# Reading a Helical Binder Against UPF0178 Protein HKP27_15210

## The target and its site

The target is UPF0178 protein HKP27_15210, a bacterial protein; the sequence here may be one domain of it.

Target sequence: MEIFVDGDACPVKDEIYVVATRYGLAVTLVANAPIYVPRDFGVELVVVDRGPDAADDWIVDHVEDGDLVITADIPLAARCLEVGARVLGGNGRVFDEDSIGSLLATRNLKEQLRESGVAAGGPPPLSDKDRSRFLSKLDELAQRGLREARS

The site combines two characters. Leu109 and Leu113, on a target helix, offer a greasy strip, continued by Val118 and Ala119 in the loop that follows. Around them lie basic residues: Arg93 in another loop, Lys110 on the same helix, and Lys129, Arg133 and Lys137 on a later one.

The binder is an 81-residue minibinder.

Starting design: SDEEDEEERDIRDFKFFLASLKRLAYRDPTPENRRLAQAVFEMLMSLIRKYPRLRRYVDEVRYYINLFNRRARRADADNNQ

A model of the two together, with the target as the first chain:
């Protein structure tokens, strides 16, 4: 089981490194520019071209059944779920195949309302509660994935 | 729990969409705004069906969609003159 991380702007990298170190999991960060990565166990940076889908395509091409993917991008989440990966958002939302279509529809309607000027603002920034939820969910998914690998 | 976290997020979405419906109710009933009002109404009713604690909002949701629809009918009548 490995962890793949979408994008330069992942706000929960420190939380990812804590869990990955705890369980000895390899982490691959996929970004469109060089970023700092710690010299801790198993962290690798992959730099991709600045195409709109380059990081997404790279992750989908390399993720395997049972891997973890960290992303807020719902189309990428849907593609990773089809491979059999577990997908977790930076706000602690676990994506699943049963609800992903409804979640996409909700996000699309919100964006249409914002574009039309009916609703204001973009997505809220991550809260401390979001970070705590993320850490807890990632720890839980890592434990679950390791248990399933041993059975 | 996962169910409590999902409910919290869904209630936040409900409040967002209810506020949007209230704003739409006073906007011009363009074809786009009619489509948006219907989509928002359907989303609100879907969430009300999912969560008993949201059922207290049914009358408010119906009030604003009906207000929008009355304004749309008035606009159609004015255009026919």
């Amino acid at each position: 089981m490995e962890i793949f991380v979408d994008g330069d702007a992942c706000p929960v990298k420190d939380e990812i490194y804590v869990v990955a170190t705890r369980y000895g999991l390899a982490v691959t960060l996929v970004a469109n520019a060089p970023i700092y990565v710690p010299r801790d166990f198993g962290v690798e940076l992959v730099v991709v071209d600045r195409g709109p889908d380059a990081a997404d395509d790279w992750i989908v091409d390399h993720v395997e059944d049972g891997d973890l993917v960290i992303t807020a991008d719902i189309p990428l989440a849907a593609r990773c779920l089809e491979v059999g990966a577990r997908v977790l958002g930076g706000n602690g939302r676990v994506f699943d195949e049963d609800s992903i279509g409804s979640l996409l529809a909700t996000r699309n309607l919100k964006e249409q309302l914002r574009e039309s000027g009916v609703a204001a603002g973009g997505p809220p920034p991550l809260s401390d509660k979001d970070r705590s939820r993320f850490l807890s969910k990632l720890d839980e998914l890592a434990q679950r994935g390791l248990r399933e690998a041993r059975s | 729990s996962d169910e409590e976290d999902e409910e919290e997020r869904d209630i936040r979405d409900f409040k967002f969409f209810l506020a949007s419906l209230k704003r739409l109710a006073y906007r011009d009933p363009t074809p786009e705004n009619r489509r948006l009002a219907q989509a928002v109404f359907e989303m609100l009713m879907s969430l009300i069906r999912k969560y008993p604690r949201l059922r207290r909002y049914v009358d408010e949701v119906r009030y604003y969609i009906n207000l929008f629809n009355r304004r749309a009918r008035r606009a159609d009548a004015d255009n026919n003159q």

Its helix 1 lays Phe17 across target Thr106, Leu109, Lys110 and Leu113, while Asp2, Asp5, Glu8 and Asp13 form salt bridges with target Lys137, Arg133, Lys129 and Lys110. Helix 2 adds Leu36, Ala39, Val40 and Met43 against the leucines. Between the helices, the side chain of Arg27 hydrogen-bonds to the backbone of target Ser116 and Gly117.

Structures and outcomes alike are computed, not measured: a structure prediction model scores each interface, and every call on binding rests on that score. The reference is the best design so far, and a mutant replaces it only when predicted to bind better.

## The greasy strip, seen from helices 1 and 2

Which better describes the F17L/L24F/L36D/A39P mutant: a stronger binder than the reference, or a weaker one?

Result: Neither; it is predicted to bind about equally well, and the reference stays. The binder settles in a different pose. Phe17 leaves its place over Leu109 and Leu113, and Leu17 rests on target Gly101, Leu104 and Ala105 instead. Phe24 only grazes Asp98 and Ser102, the backbone of Asp36 hydrogen-bonds to Ser102, and Pro39 meets Ala105. Because the whole pose moves, this says little about any one mutation at the original site.

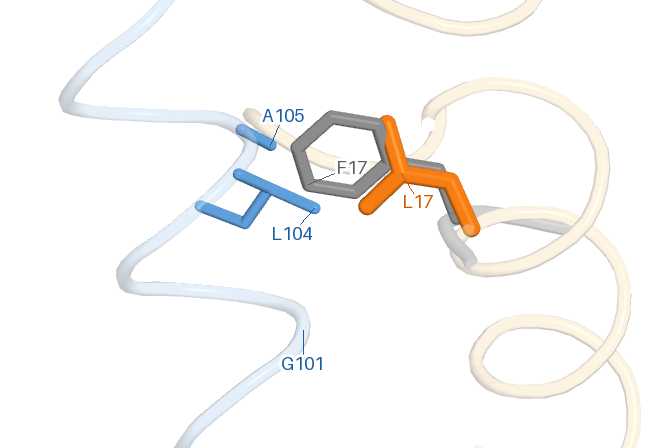
F17L, with the old side chain in gray, the new one in orange and target residues Gly101, Leu104 and Ala105 in blue; the old binder is laid onto the new pose. Here and below, any dashes link polar atoms that lie close in one sampled model; the discussion ignores those that don't recur across predictions.

Is it correct to say that the Y57R mutant outperforms the reference in binding the target?

Result: Incorrect; its predicted performance is on par, and the reference stays. Position 57 lies on helix 3, where neither Tyr57 nor Arg57 keeps a steady contact with the target. Swapping an aromatic ring for a positive charge probably matters little there because the target is out of reach.

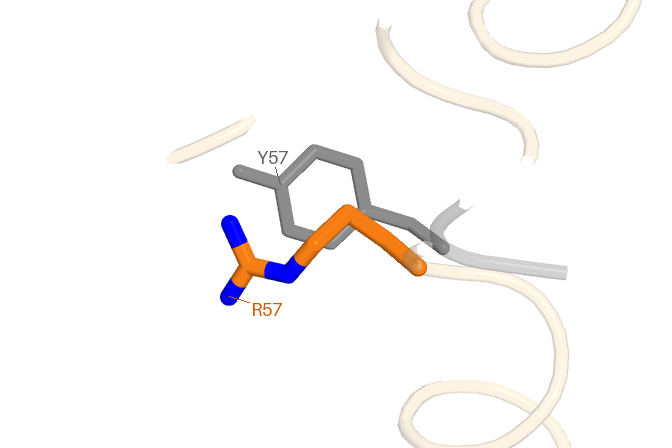
Y57R on helix 3, with no target residue close enough to be drawn.

## Helix 1, and position 39 on helix 2

What is D5E/E8Q/F16Y/L24R likely to do to binding?

Result: Likely diminish it, by a large predicted margin, so the reference stays. In the reference, Asp5 pairs with target Arg133, Glu8 with Lys129, Phe16 covers Lys110 and Ala119, and Leu24 rests on Val118. The model cannot place the mutant with confidence, so there are no new contacts to read. One inference is that neutral Gln8 gives up a charge pair and Arg24 sets a charge against greasy Val118, but the four mutations are not separated.

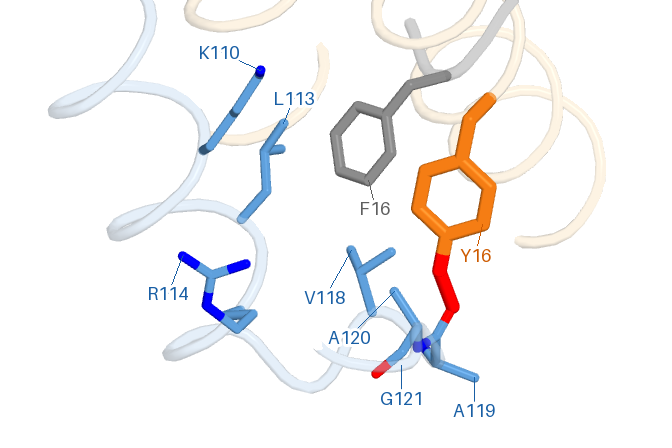
F16Y, with target residues Lys110, Leu113, Arg114, Val118, Ala119, Ala120 and Gly121.

Would you please tell me where the A39D mutant stands relative to the reference in binding the target?

Result: Level with the reference, by prediction, so nothing changes hands. Ala39 sits on helix 2 against target Leu109, and Asp39 keeps that same contact. An acid is not an obvious partner for leucine, yet the model sees no cost; perhaps the charged end remains in water.

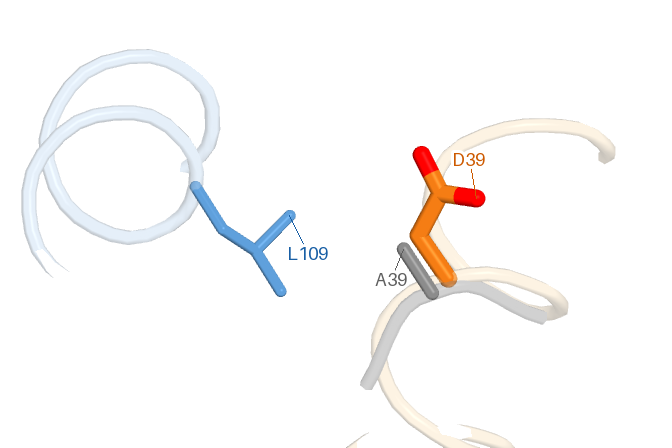
A39D, with target residue Leu109.

Which better describes the E8S/F17N/S20M/R23F mutant: a stronger binder or a weaker one?

Result: A weaker one, far weaker by prediction, and the reference stays. Before the change, Glu8 pairs with target Lys129, Phe17 spans Thr106 to Leu113, Ser20 touches Leu113, and the side chain of Arg23 hydrogen-bonds to the backbone of Val118. Afterward the model offers no trustworthy placement. Small, polar Asn17 is probably a poor stand-in for a broad aromatic ring over leucines, though the other three mutations may share the blame.

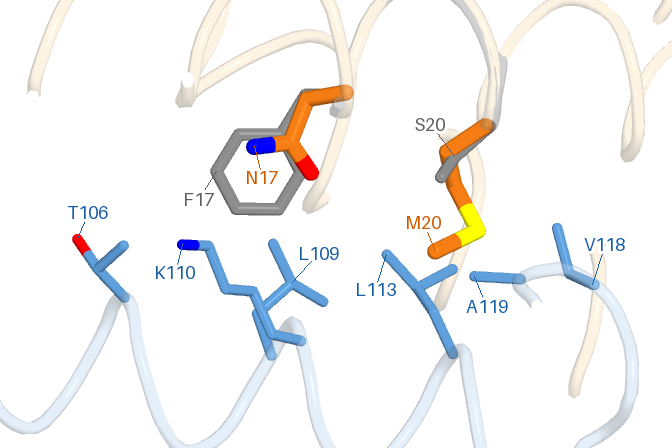
S20M and F17N, with target residues Thr106, Leu109, Lys110, Leu113, Val118 and Ala119; the mutant is laid onto the earlier design's pose.

Is it correct to say that A39L outperforms the reference?

Result: Incorrect; it is predicted to be on par, and the reference stays. Leu39 meets target Leu109 just as Ala39 does. The added greasy bulk reaches no further target residue, which may be why it earns nothing.

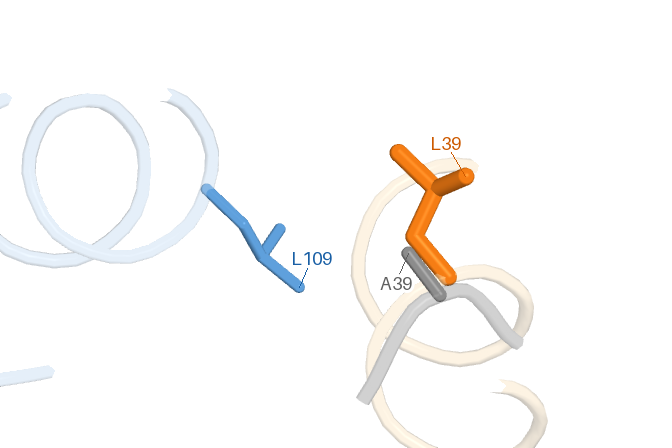
A39L, with target residue Leu109.

What is A39P likely to do to binding?

Result: Likely enhance it; the mutant is predicted to be better and becomes the new reference, carrying Pro39. The proline still touches Leu109, and nearby Leu36 now also reaches target Gln112. That small gain hardly explains the improvement, and the contacts offer no fuller reason.

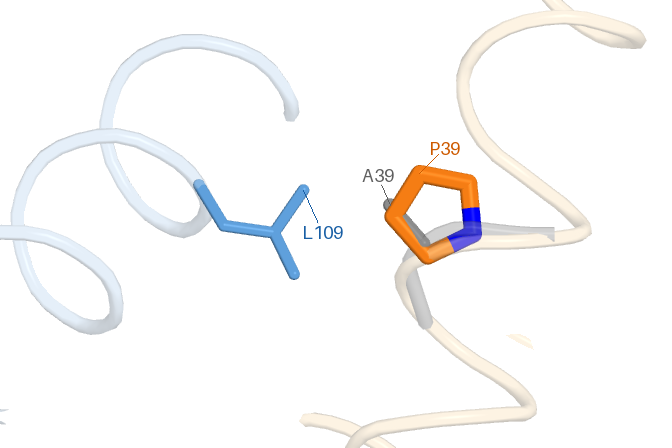
A39P, with target residue Leu109.

## The basic flank around Arg93 and Arg133

Would you please tell me where the R9L/R12A/E32R/P39D mutant stands relative to the reference?

Result: Ahead of it, by prediction, so all four mutations are carried forward. On helix 1, Arg9 sits near target Arg93 and Arg133, positive facing positive. Leu9 lies against both and against Asn91. Residue 12 has no steady contact before or after. On helix 2, Arg32 rests on Ser116, which Glu32 only brushed, and Asp39 holds the Leu109 contact that Pro39 had. Asp5 now pairs with Lys137, while Asp2 comes near Glu140, another acid. Relief of the repulsion at position 9 is a plausible contributor, but the mutations arrive together and none can claim the gain.

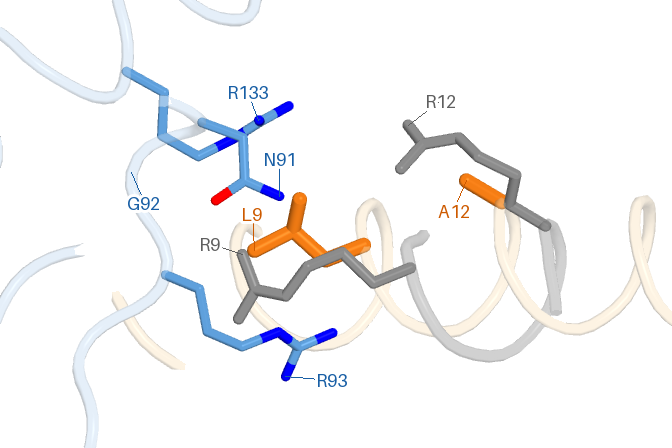
R9L and R12A, with target residues Asn91, Gly92, Arg93 and Arg133.

Which better describes the S1Q/L9D/D10W/R27S mutant: a stronger binder or a weaker one?

Result: A weaker one, by prediction; the reference stays. Asp9 does gain salt bridges with target Arg93 and Arg133, but loses Asn91. Trp10 gives up Asp10's salt bridge with Arg93 and lies on Ser102 and Leu103. Ser27 loses Arg27's hydrogen bonds, and Gln1 has no steady contact. Elsewhere, Glu8 loses its salt bridges with Lys129 and Arg133, and Glu6 nears acidic Asp96. The likely lesson is that new charge pairs at position 9 don't make up for those lost around it.

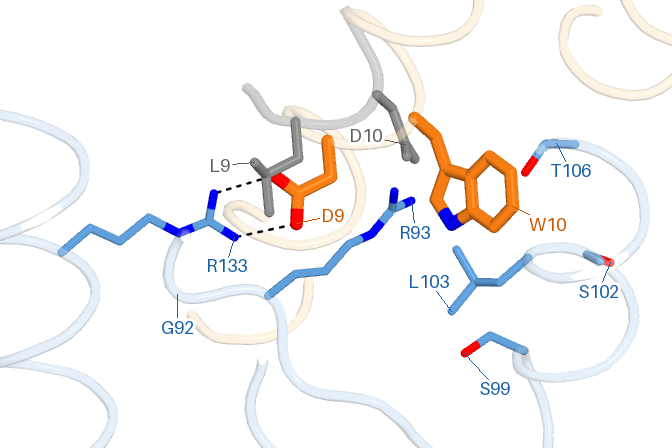
L9D and D10W, with target residues Gly92, Arg93, Ser99, Ser102, Leu103, Thr106 and Arg133.

## The loop at Arg27 and the helices beside it

Is it correct to say that the D13L/L24Y/R27H/R32S mutant outperforms the reference?

Result: Incorrect; it is predicted to underperform, and the reference stays. Asp13 forms salt bridges with target Arg93 and Lys110, whereas Leu13 merely lies on Thr106. Tyr24 keeps Val118 and adds Leu113, His27 trades its hydrogen bonds for contact with Val118, and Ser32 loses Ser116. Ser20 and Leu36 both let go of Leu113. Losing an acid between two basic residues probably hurts, though the mutant doesn't isolate it.

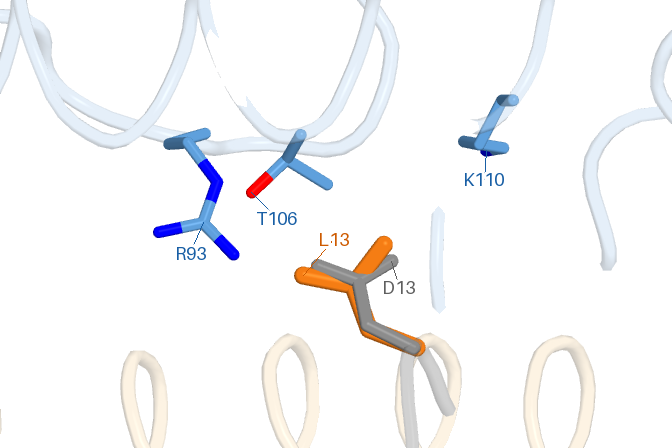
D13L, with target residues Arg93, Thr106 and Lys110.

What is E8Q/L24I/R27Y/R32K likely to do to binding?

Result: Likely diminish it, so the reference stays. Glu8 forms salt bridges with target Lys129 and Arg133; Gln8, with no charge, only skims them. Ile24 still rests on Val118, but Tyr27 and Lys32 have no steady contact. Phe16 gains Leu113 while Asp39 loses Leu109. The missing charge at position 8 is a reasonable suspect, not a proven one.

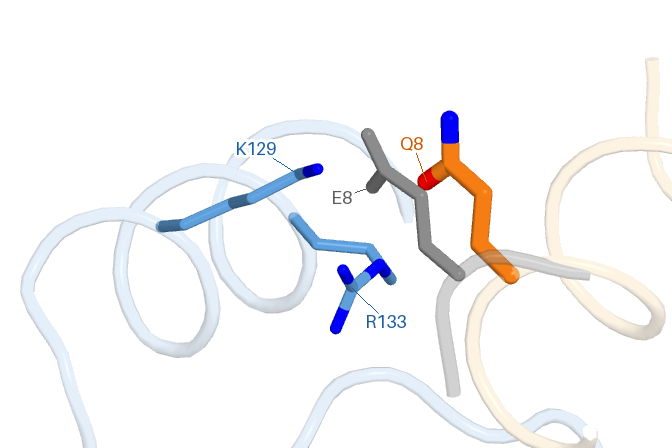
E8Q, with target residues Lys129 and Arg133.

Would you please tell me where the L9V/D13T/R23E/R27K mutant stands relative to the reference?

Result: Far behind it, by prediction, and the reference stays. Smaller Val9 makes only light contact with target Asn91 and Arg93 and loses Arg133. Thr13 loses both salt bridges. Glu23 stays on Val118 but hydrogen-bonds to the backbone of Ala119 instead, and Lys27 lies on Val118. Arg32 gains a hydrogen bond to Ser116, while Asp5 loses its contact with Lys137. A likely factor is that uncharged threonine cannot replace Asp13's pairing.

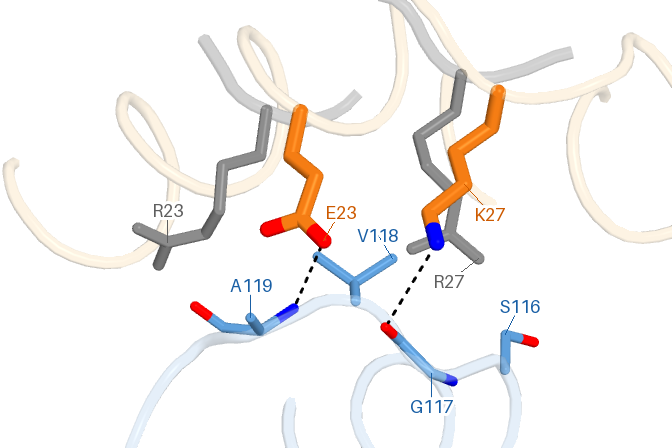
R23E and R27K, with target residues Ser116, Gly117, Val118 and Ala119.

Which better describes the F16H/R23A/R27Y/L36Y mutant: a stronger binder or a weaker one?

Result: A weaker one, and much weaker by prediction; the reference stays. His16 keeps target Lys110 but loses Ala119. Ala23 loses the hydrogen bond to the Val118 backbone and scarcely meets that residue. Tyr27 keeps a hydrogen bond to the Gly117 backbone and gains Val118, and Tyr36 adds Ser116 to Gln112 and Leu113. Ser20 drops Leu113. Alanine is probably too short to do Arg23's work, but again the mutations come as a group.

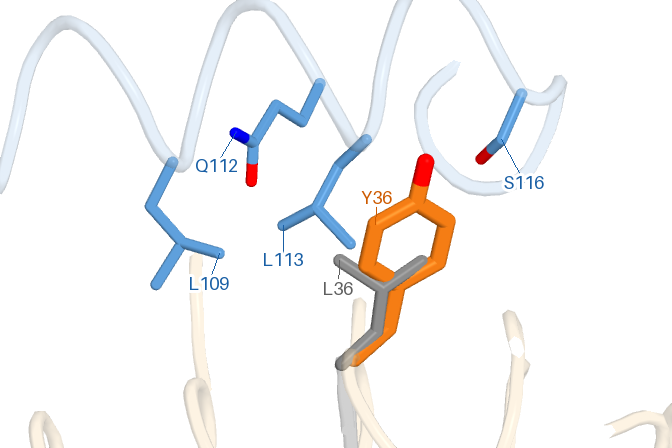
L36Y, with target residues Leu109, Gln112, Leu113 and Ser116.

Is it correct to say that R32L outperforms the reference?

Result: Incorrect; predicted performance is on par, and the reference stays. Arg32 rests on target Ser116, and Leu32 has only a faint touch there. With charge and most of the contact gone at no predicted cost, position 32 looks peripheral.

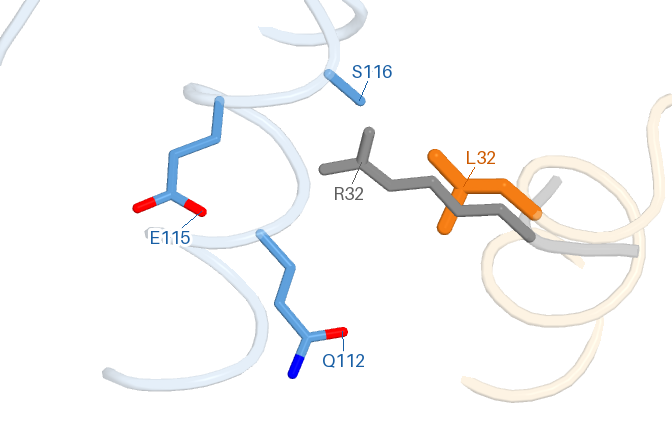
R32L, with target residues Gln112, Glu115 and Ser116.

What is R27H, on its own, likely to do to binding?

Result: Likely diminish it; the reference stays. Arg27's side chain hydrogen-bonds to the backbone of target Ser116 and Gly117, while His27 lies on Val118 instead. It is tempting to blame the lost hydrogen bonds, but that needs a test in which they vanish and nothing replaces them.

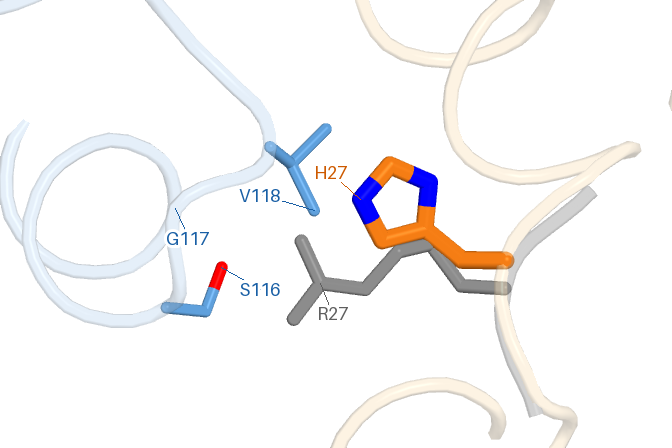
R27H, with target residues Ser116, Gly117 and Val118.

Would you please tell me where the R27A mutant stands relative to the reference?

Result: Level with it, by prediction, and the reference stays. Ala27 has no steady contact with the target, so the hydrogen bonds are gone here too, without a predicted penalty. Their loss alone therefore doesn't explain the histidine result, and the contacts leave that drop unexplained.

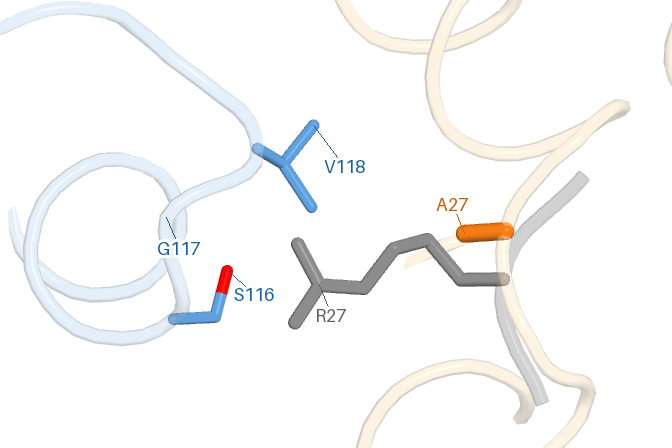
R27A, with target residues Ser116, Gly117 and Val118.

## What this target wants from a binder

The best design is the reference carrying R9L/R12A/E32R/A39D relative to the start. It is predicted to bind far better than the starting design, and the model is confident in its interface.

Final design: SDEEDEEELDIADFKFFLASLKRLAYRDPTPRNRRLAQDVFEMLMSLIRKYPRLRRYVDEVRYYINLFNRRARRADADNNQ

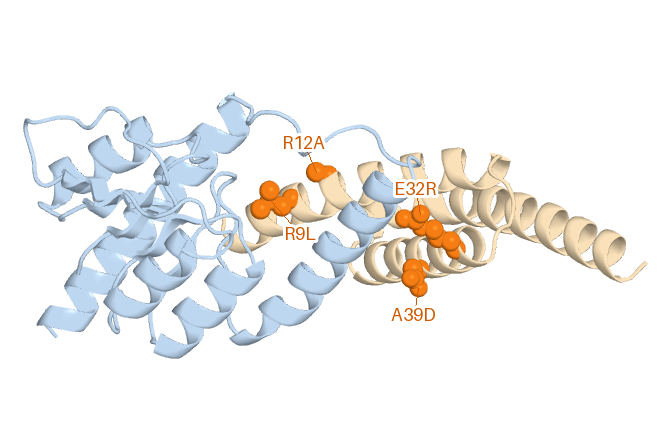
The whole final complex, with the target in pale blue, the binder in pale orange and the side chains that differ from the start as orange spheres.

The predictions favor an acidic helix 1 facing a basic target: Asp5, Glu8, Asp10 and Asp13 pair with Lys137, Lys129, Arg133, Arg93 and Lys110. Mutants that neutralize position 8, 10 or 13 are all predicted to be weaker, though always with other mutations present. Between these acids, position 9 seems to suit a leucine; arginine there faces like charge, and the mutants with aspartate or valine fall behind.

For the greasy strip, the predictions favor keeping Phe16 and Phe17 on helix 1 and Leu36, Val40 and Met43 on helix 2, the last two never having been varied. Leu24 against Val118 also looks worth keeping, as does Arg23, long enough to reach the loop backbone; the evidence for both comes only from grouped mutations.

Other positions are more forgiving. Position 39 accepts alanine, aspartate, leucine or proline against Leu109, position 32 tolerates leucine, and position 57 lies away from the target. At position 27, arginine and alanine are predicted to be equivalent, while histidine is best avoided. Above all, the predictions warn against giving up helix 1's acids, adding positive charge beside Arg93 and Arg133, or placing small polar side chains over the leucines.